Biochemist: Which surface of bacterial L-2,4-diaminobutyric acid acetyltransferase does this 64-residue minibinder cover?

The target is: MSKKENQYLHKQISFRSPTSYDATTMQLLAVDSKVLSVHDTYYYALMARHFEETCVIAECEGIPCGYVTAYIPPGQPDTLFIWQVGVARKFQGKGVGRSMLLSLLNAVRPDFLEATISPDNQASIGLFRSVAKFFAAEHTFSEKPFFTAEDLGAAEAVEHLMHIGPFTFINKN

The starting binder is: GIKYKGDVEKADKGLRKVIEDVIKEIGEEKVEIVRIFKPNEDEYSVLIKKKNGEEVLLLVEKIN

In silico complex, binder last:
Amino acid sequence: MSKKENQYLHKQISFRSPTSYDATTMQLLAVDSKVLSVHDTYYYALMARHFEETCVIAECEGIPCGYVTAYIPPGQPDTLFIWQVGVARKFQGKGVGRSMLLSLLNAVRPDFLEATISPDNQASIGLFRSVAKFFAAEHTFSEKPFFTAEDLGAAEAVEHLMHIGPFTFINKN
Amino acid sequence: GIKYKGDVEKADKGLRKVIEDVIKEIGEEKVEIVRIFKPNEDEYSVLIKKKNGEEVLLLVEKIN
Repeated sequence: MSKKENQYLHKQISFRSPTSYDATTMQLLAVDSKVLSVHDTYYYALMARHFEETCVIAECEGIPCGYVTAYIPPGQPDTLFIWQVGVARKFQGKGVGRSMLLSLLNAVRPDFLEATISPDNQASIGLFRSVAKFFAAEHTFSEKPFFTAEDLGAAEAVEHLMHIGPFTFINKN
Repeated sequence: GIKYKGDVEKADKGLRKVIEDVIKEIGEEKVEIVRIFKPNEDEYSVLIKKKNGEEVLLLVEKIN
């Protein structure tokens, strides 16, 4: 009895596709995250209606705690493009964002995963690198802007491309 | 049988008990893969993939 075994608490997170009725929930999660641009509910409703199979909601014991909006670009049918990853502040840093991306990757099984990320957003860069590591996939974070400040019409708005893949979804997975 | 993947060697006895309890609640026959990730000293993330394709994520935190 001199050495105690570690004791743990756990919470279960489940994943589901959104419907358009989740639009206000996703917007509120974007607000609560404190790190995302918040779009009008129209954006979230459209993503849920037209791209439901490439979006996900994470729920902690039935309560939404995160979301991903994503789509497959028509000109790049082998690529899943991630638009937003939103995680409620209480759940940040616990692997929810990574697990939503893993859930989508296992469901969609694309050859590549892409996102644009501001170079000063180290949390997001780390998130996507952790996904690459999980699948033992190569990744690049572009040296040149994917979207320049001129493209986005704002002096500080610069986005670089995170490109991960190709993925191999073999029998062992 | 259930396939265990990821940071399996880092899974202590306390975590193995949590996983066993959850697998019993789900039904051992329904579970295909258990993937363990240990991001730091006090936490695990455990992804449980069911045979029907559904997934359950356990967020596991040390009490003591």

Structural biologist: It covers a strand near the target's N-terminus, pairing with it through its own fourth strand, and reaches across neighbouring loops and helices. All the structures and outcomes here are computed predictions about that interface, not measurements.

Biochemist: What does L57D do in the binder's fourth strand?

Structural biologist: Predicted affinity decreases. Leu57 rests against target Ile13, Phe15 and Ser99. Aspartate keeps the backbone hydrogen bond to Ile13 and bonds to Ser99, but no longer packs against Ile13, and binder Glu43 loses its salt bridge to target Lys94. A short, charged side chain probably suits this greasy patch poorly.

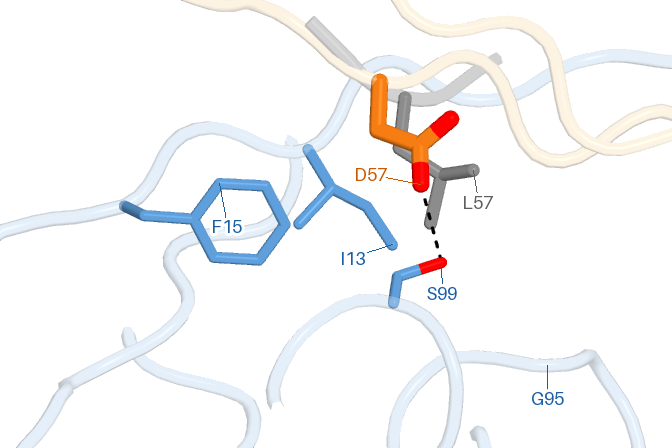
L57D, with the old side chain gray, the new one orange, and target Ile13, Phe15, Gly95 and Ser99 blue. Each close-up shows one of several predicted models, with close polar atoms joined by dashes; the text counts only contacts that most of the models share.

Biochemist: And an uncharged residue there, L57S?

Structural biologist: It also underperforms the start in silico. Serine still touches target Ile13 and Phe15 but loses Ser99, and the same salt bridge disappears. Together, these variants suggest that leucine's nonpolar bulk matters, beyond simply avoiding a charge.

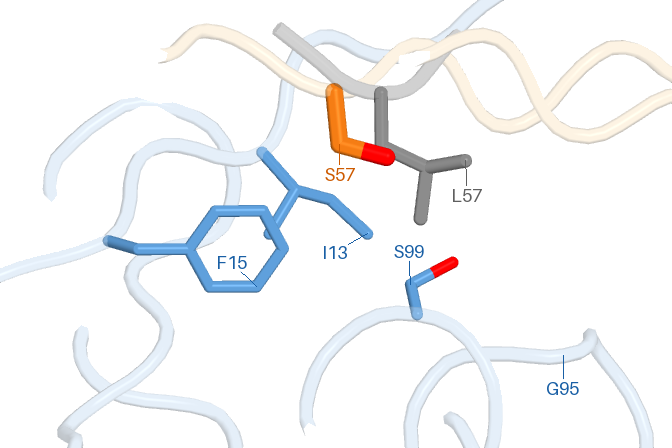
L57S beside target Ile13, Phe15, Gly95 and Ser99.

Biochemist: What about L59T, further along that strand?

Structural biologist: It is a poorer predicted binder. Threonine preserves the backbone bond to target Lys11 and the contact with Ile13, but lacks leucine's contact with Lys94. The shorter, more polar side chain probably fills this space less well.

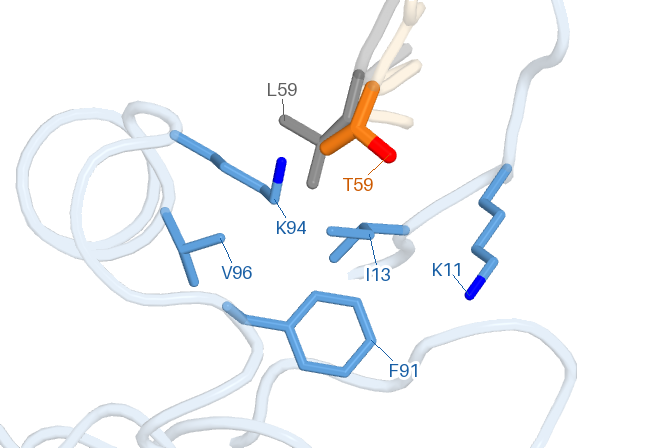
L59T among target Lys11, Ile13, Phe91, Lys94 and Val96.

Biochemist: How does D12V fare, in the loop before the binder's first helix?

Structural biologist: Predicted affinity falls, so the start remains the current lead. Asp12 hydrogen-bonds to target Asn6 and Tyr8. Valine's side chain cannot, it finds no lasting contact, and the binder shifts position. Those bonds may help hold it in place.

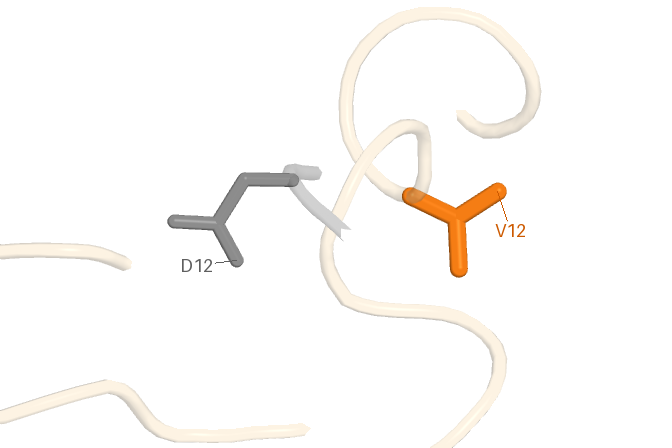
D12V, with the old binder laid onto the new pose and no target residue near enough to draw.

Biochemist: What happens with R35H in the second strand?

Structural biologist: This variant is a better predicted binder and becomes the current lead. Both arginine and histidine lie against target Phe134, while binder Glu55 gains a contact with target Ser103. The contacts at position 35 itself don't explain the gain.

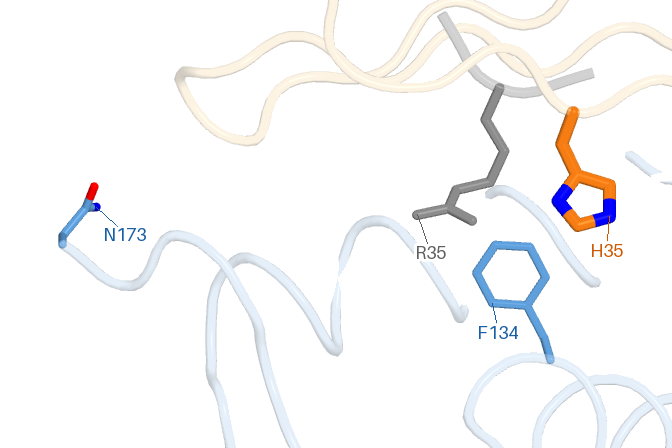
R35H near target Phe134 and Asn173.

Biochemist: Keeping His35, what does K49L do in the third strand?

Structural biologist: Predicted affinity is about the same, and the change is dropped. Lysine only grazes target Asn106 and Ile170, and leucine only grazes Asn106, so little is exchanged.

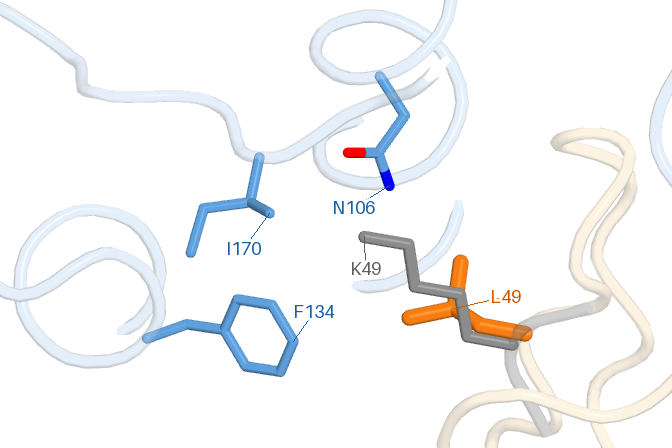
K49L with target Asn106, Phe134 and Ile170.

Biochemist: And I63Y, in the binder's tail?

Structural biologist: It ties with the current lead in silico and isn't kept. Tyrosine retains the backbone bond to target Gln7 and the contact with Leu9, but loses isoleucine's packing against Gln7 and Tyr8. Contacts elsewhere are both gained and lost, perhaps balancing out.

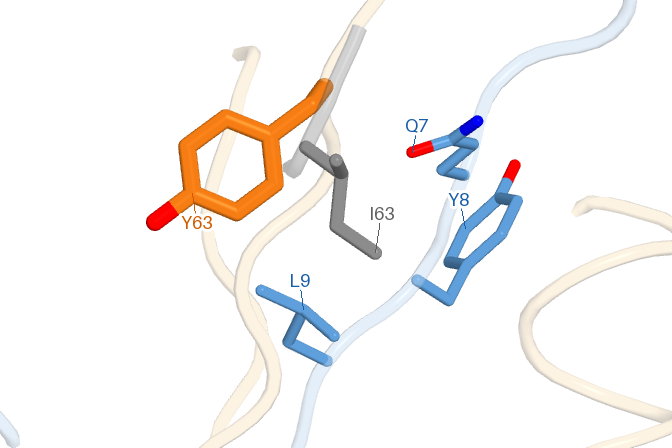
I63Y alongside target Gln7, Tyr8 and Leu9.

Biochemist: What about P39E in the second strand?

Structural biologist: Predicted affinity increases greatly, making R35H/P39E the current lead. Proline has no consistent target contact, whereas glutamate lies against target Lys94 and forms a salt bridge with Arg98. An acid complements this basic patch, which probably explains much of the gain. New contacts elsewhere may contribute, including binder Leu15 with target Tyr8 and binder Leu47 with target Leu102.

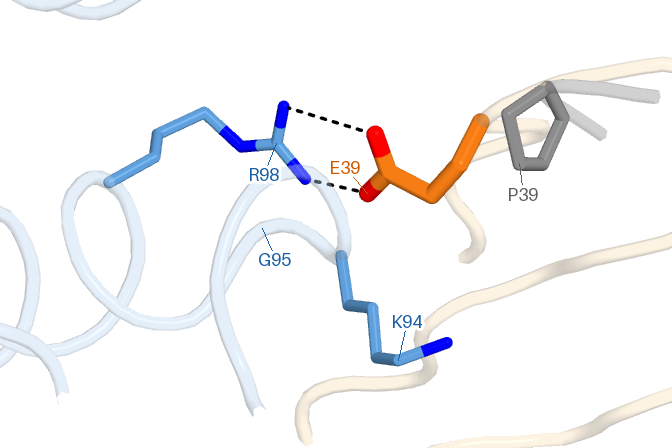
P39E beside target Lys94, Gly95 and Arg98.

Biochemist: What does another glutamate in that strand do, I33E?

Structural biologist: It leaves predicted affinity essentially unchanged, so Ile33 stays. Neither residue engages the target consistently, which suggests that an added acid needs a partner within reach.

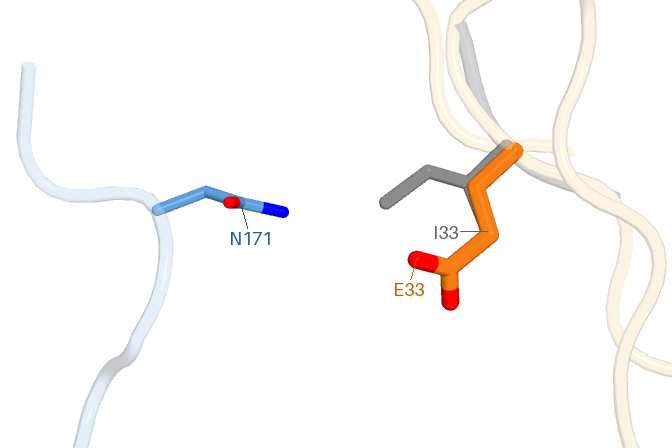
I33E with target Asn171.

Biochemist: How does K49L fare now that the binder has Glu39?

Structural biologist: Again it is level in silico and is set aside. Here Lys49 hydrogen-bonds to target Asn106 but sits near the target's positively charged Arg109. Leucine, which just brushes Asn106, removes both the bond and the likely repulsion, and these effects may cancel.

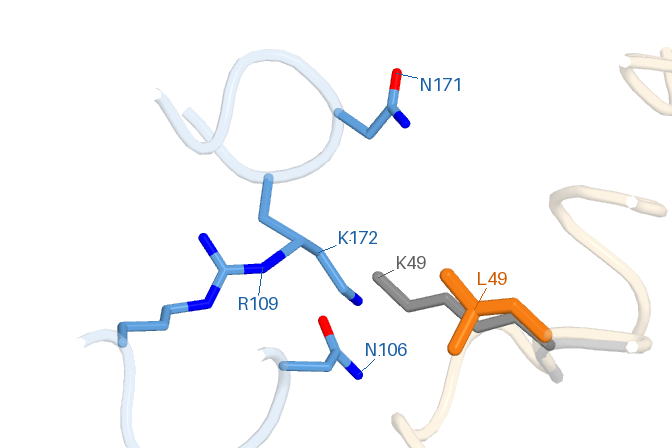
K49L near target Asn106, Arg109, Asn171 and Lys172.

Biochemist: And E43I, in the third strand?

Structural biologist: Predicted affinity holds steady, so Glu43 stays. Its salt bridge to target Lys94 gives way to packing by isoleucine, plausible given lysine's long hydrocarbon stem. Binder Glu61 also picks up a salt bridge to that lysine.

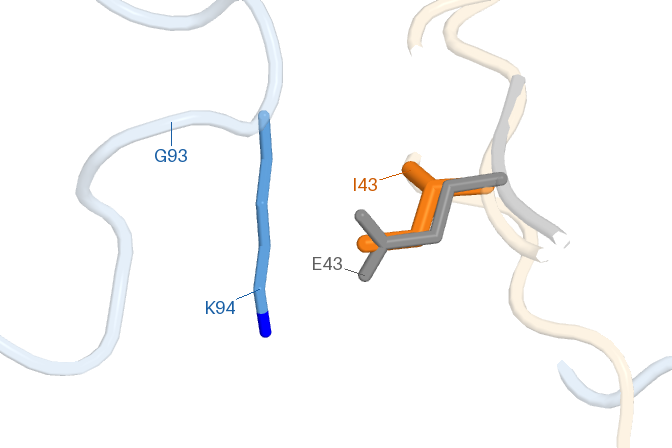
E43I beside target Gly93 and Lys94.

Biochemist: What if H35R restores the binder's original arginine?

Structural biologist: The result is a comparable predicted binder, and the current lead keeps His35. Arginine maintains the contact with target Phe134 and adds a hydrogen bond to the backbone of target Asn173. Histidine's earlier advantage is not evident with Glu39 present.

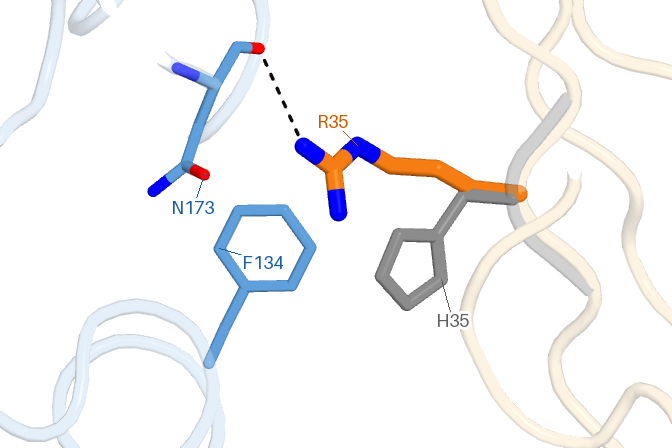
H35R near target Phe134 and Asn173.

Biochemist: What does K13M do in the first helix?

Structural biologist: It underperforms in silico, so Lys13 remains. Both side chains touch target Glu5, and no contact is lost. Lysine's positive charge may favor that acidic neighbour, although no salt bridge is modelled.

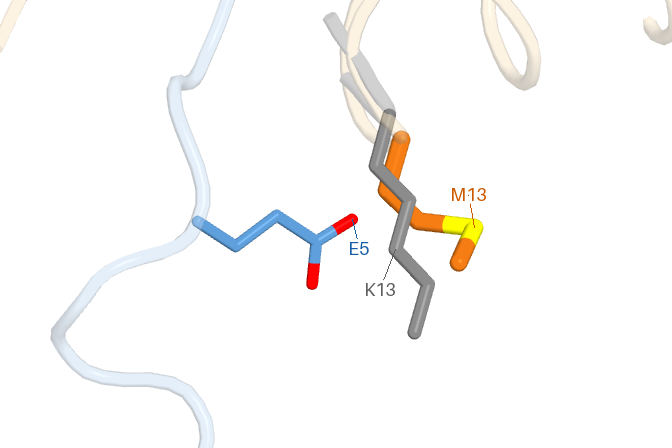
K13M next to target Glu5.

Biochemist: How about K49T, back in the third strand?

Structural biologist: Predicted affinity hardly moves, and the change isn't carried forward. Threonine has no persistent target contact, so like leucine it gives up the bond to target Asn106 while removing a positive charge near Arg109.

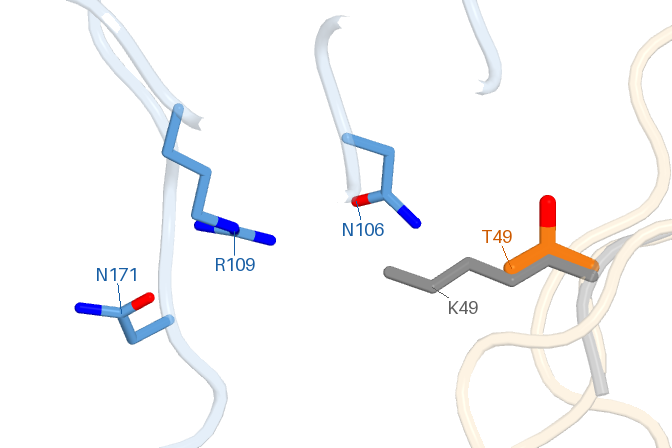
K49T with target Asn106, Arg109 and Asn171.

Biochemist: And K62N, at the end of the fourth strand?

Structural biologist: It matches the current lead in silico without replacing it. Asparagine keeps lysine's contacts with target Asn6 and Tyr8 and adds a hydrogen bond to Asn6, while binder Asn64 stops packing against target Gln7. The new bond may be worth little because water competes for such groups.

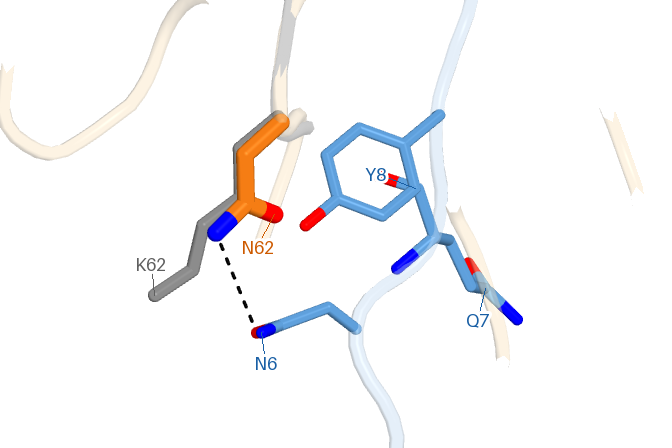
K62N alongside target Asn6, Gln7 and Tyr8.

Biochemist: What does a large aromatic residue do in the third strand, E43W?

Structural biologist: Predicted affinity is similar, and Glu43 is retained. Like isoleucine, tryptophan trades the salt bridge for packing against target Lys94. No replacement bridge appears this time, so that charge pair seems dispensable in the current lead.

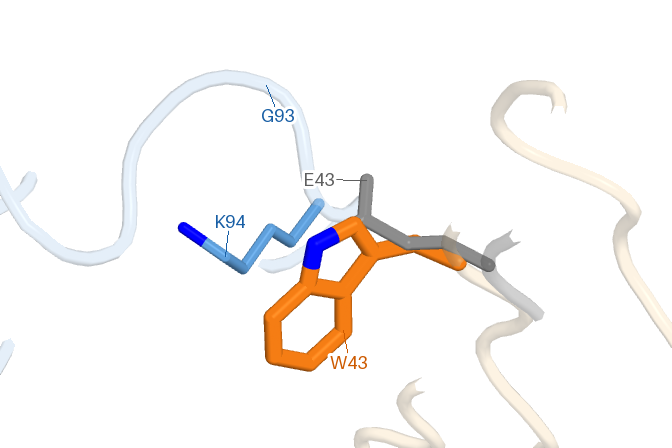
E43W beside target Gly93 and Lys94.

Biochemist: What about V18Q in the first helix?

Structural biologist: It performs about equally in silico and isn't adopted. Valine rests against target His10. Glutamine instead hydrogen-bonds to His10 and the backbone of target Tyr8, and also leans on Tyr8. The cost of stripping water from its amide may offset those bonds.

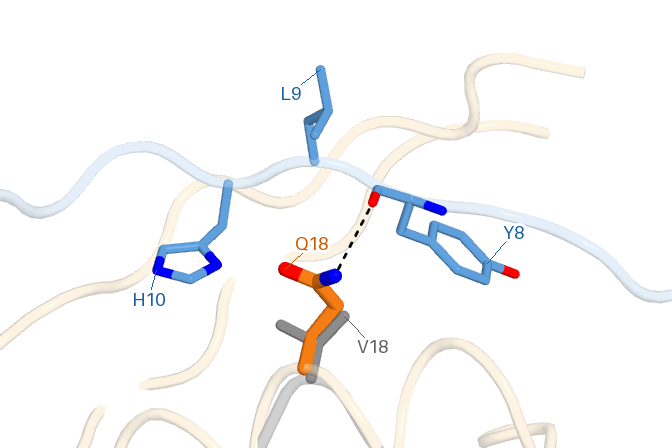
V18Q near target Tyr8, Leu9 and His10.

Biochemist: Which design comes out best overall?

Structural biologist: R35H/P39E, a far better predicted binder than the start, with a confidently modelled interface.

Its sequence is: GIKYKGDVEKADKGLRKVIEDVIKEIGEEKVEIVHIFKENEDEYSVLIKKKNGEEVLLLVEKIN

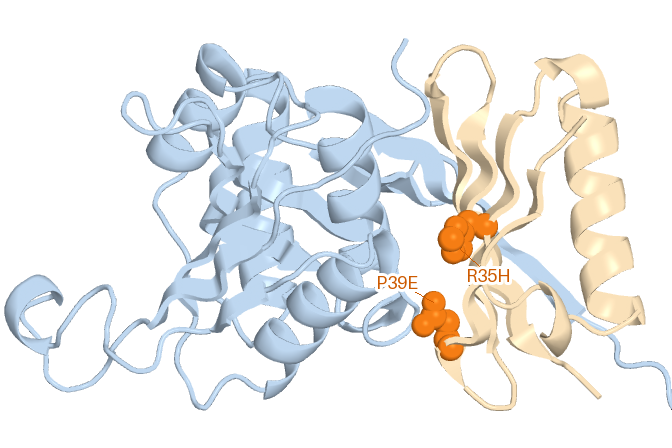
The whole final complex, with the target pale blue, the binder pale orange, and the R35H/P39E side chains as orange spheres.

Biochemist: So what does this target want from a binder?

Structural biologist: The predictions favor a paired strand, with binder positions 57, 59, 61 and 63 making backbone bonds to target Ile13, Lys11, Leu9 and Gln7, respectively. Leucines at 57 and 59 cover the nonpolar patch around target Ile13. The largest predicted gain comes from an acid at binder position 39, facing target Lys94 and Arg98. Near the target's N-terminus, the predictions favor the binder's hydrogen-bonding Asp12 and positively charged Lys13.

Against target Phe134, histidine or arginine serves at binder position 35 once Glu39 is present. Binder positions 18, 33, 43, 49, 62 and 63 tolerate the changes tried without predicted benefit, even where hydrogen bonds are added. The changes to avoid, by these predictions, are small polar or acidic replacements for the two leucines, and nonpolar replacements for Asp12 or Lys13.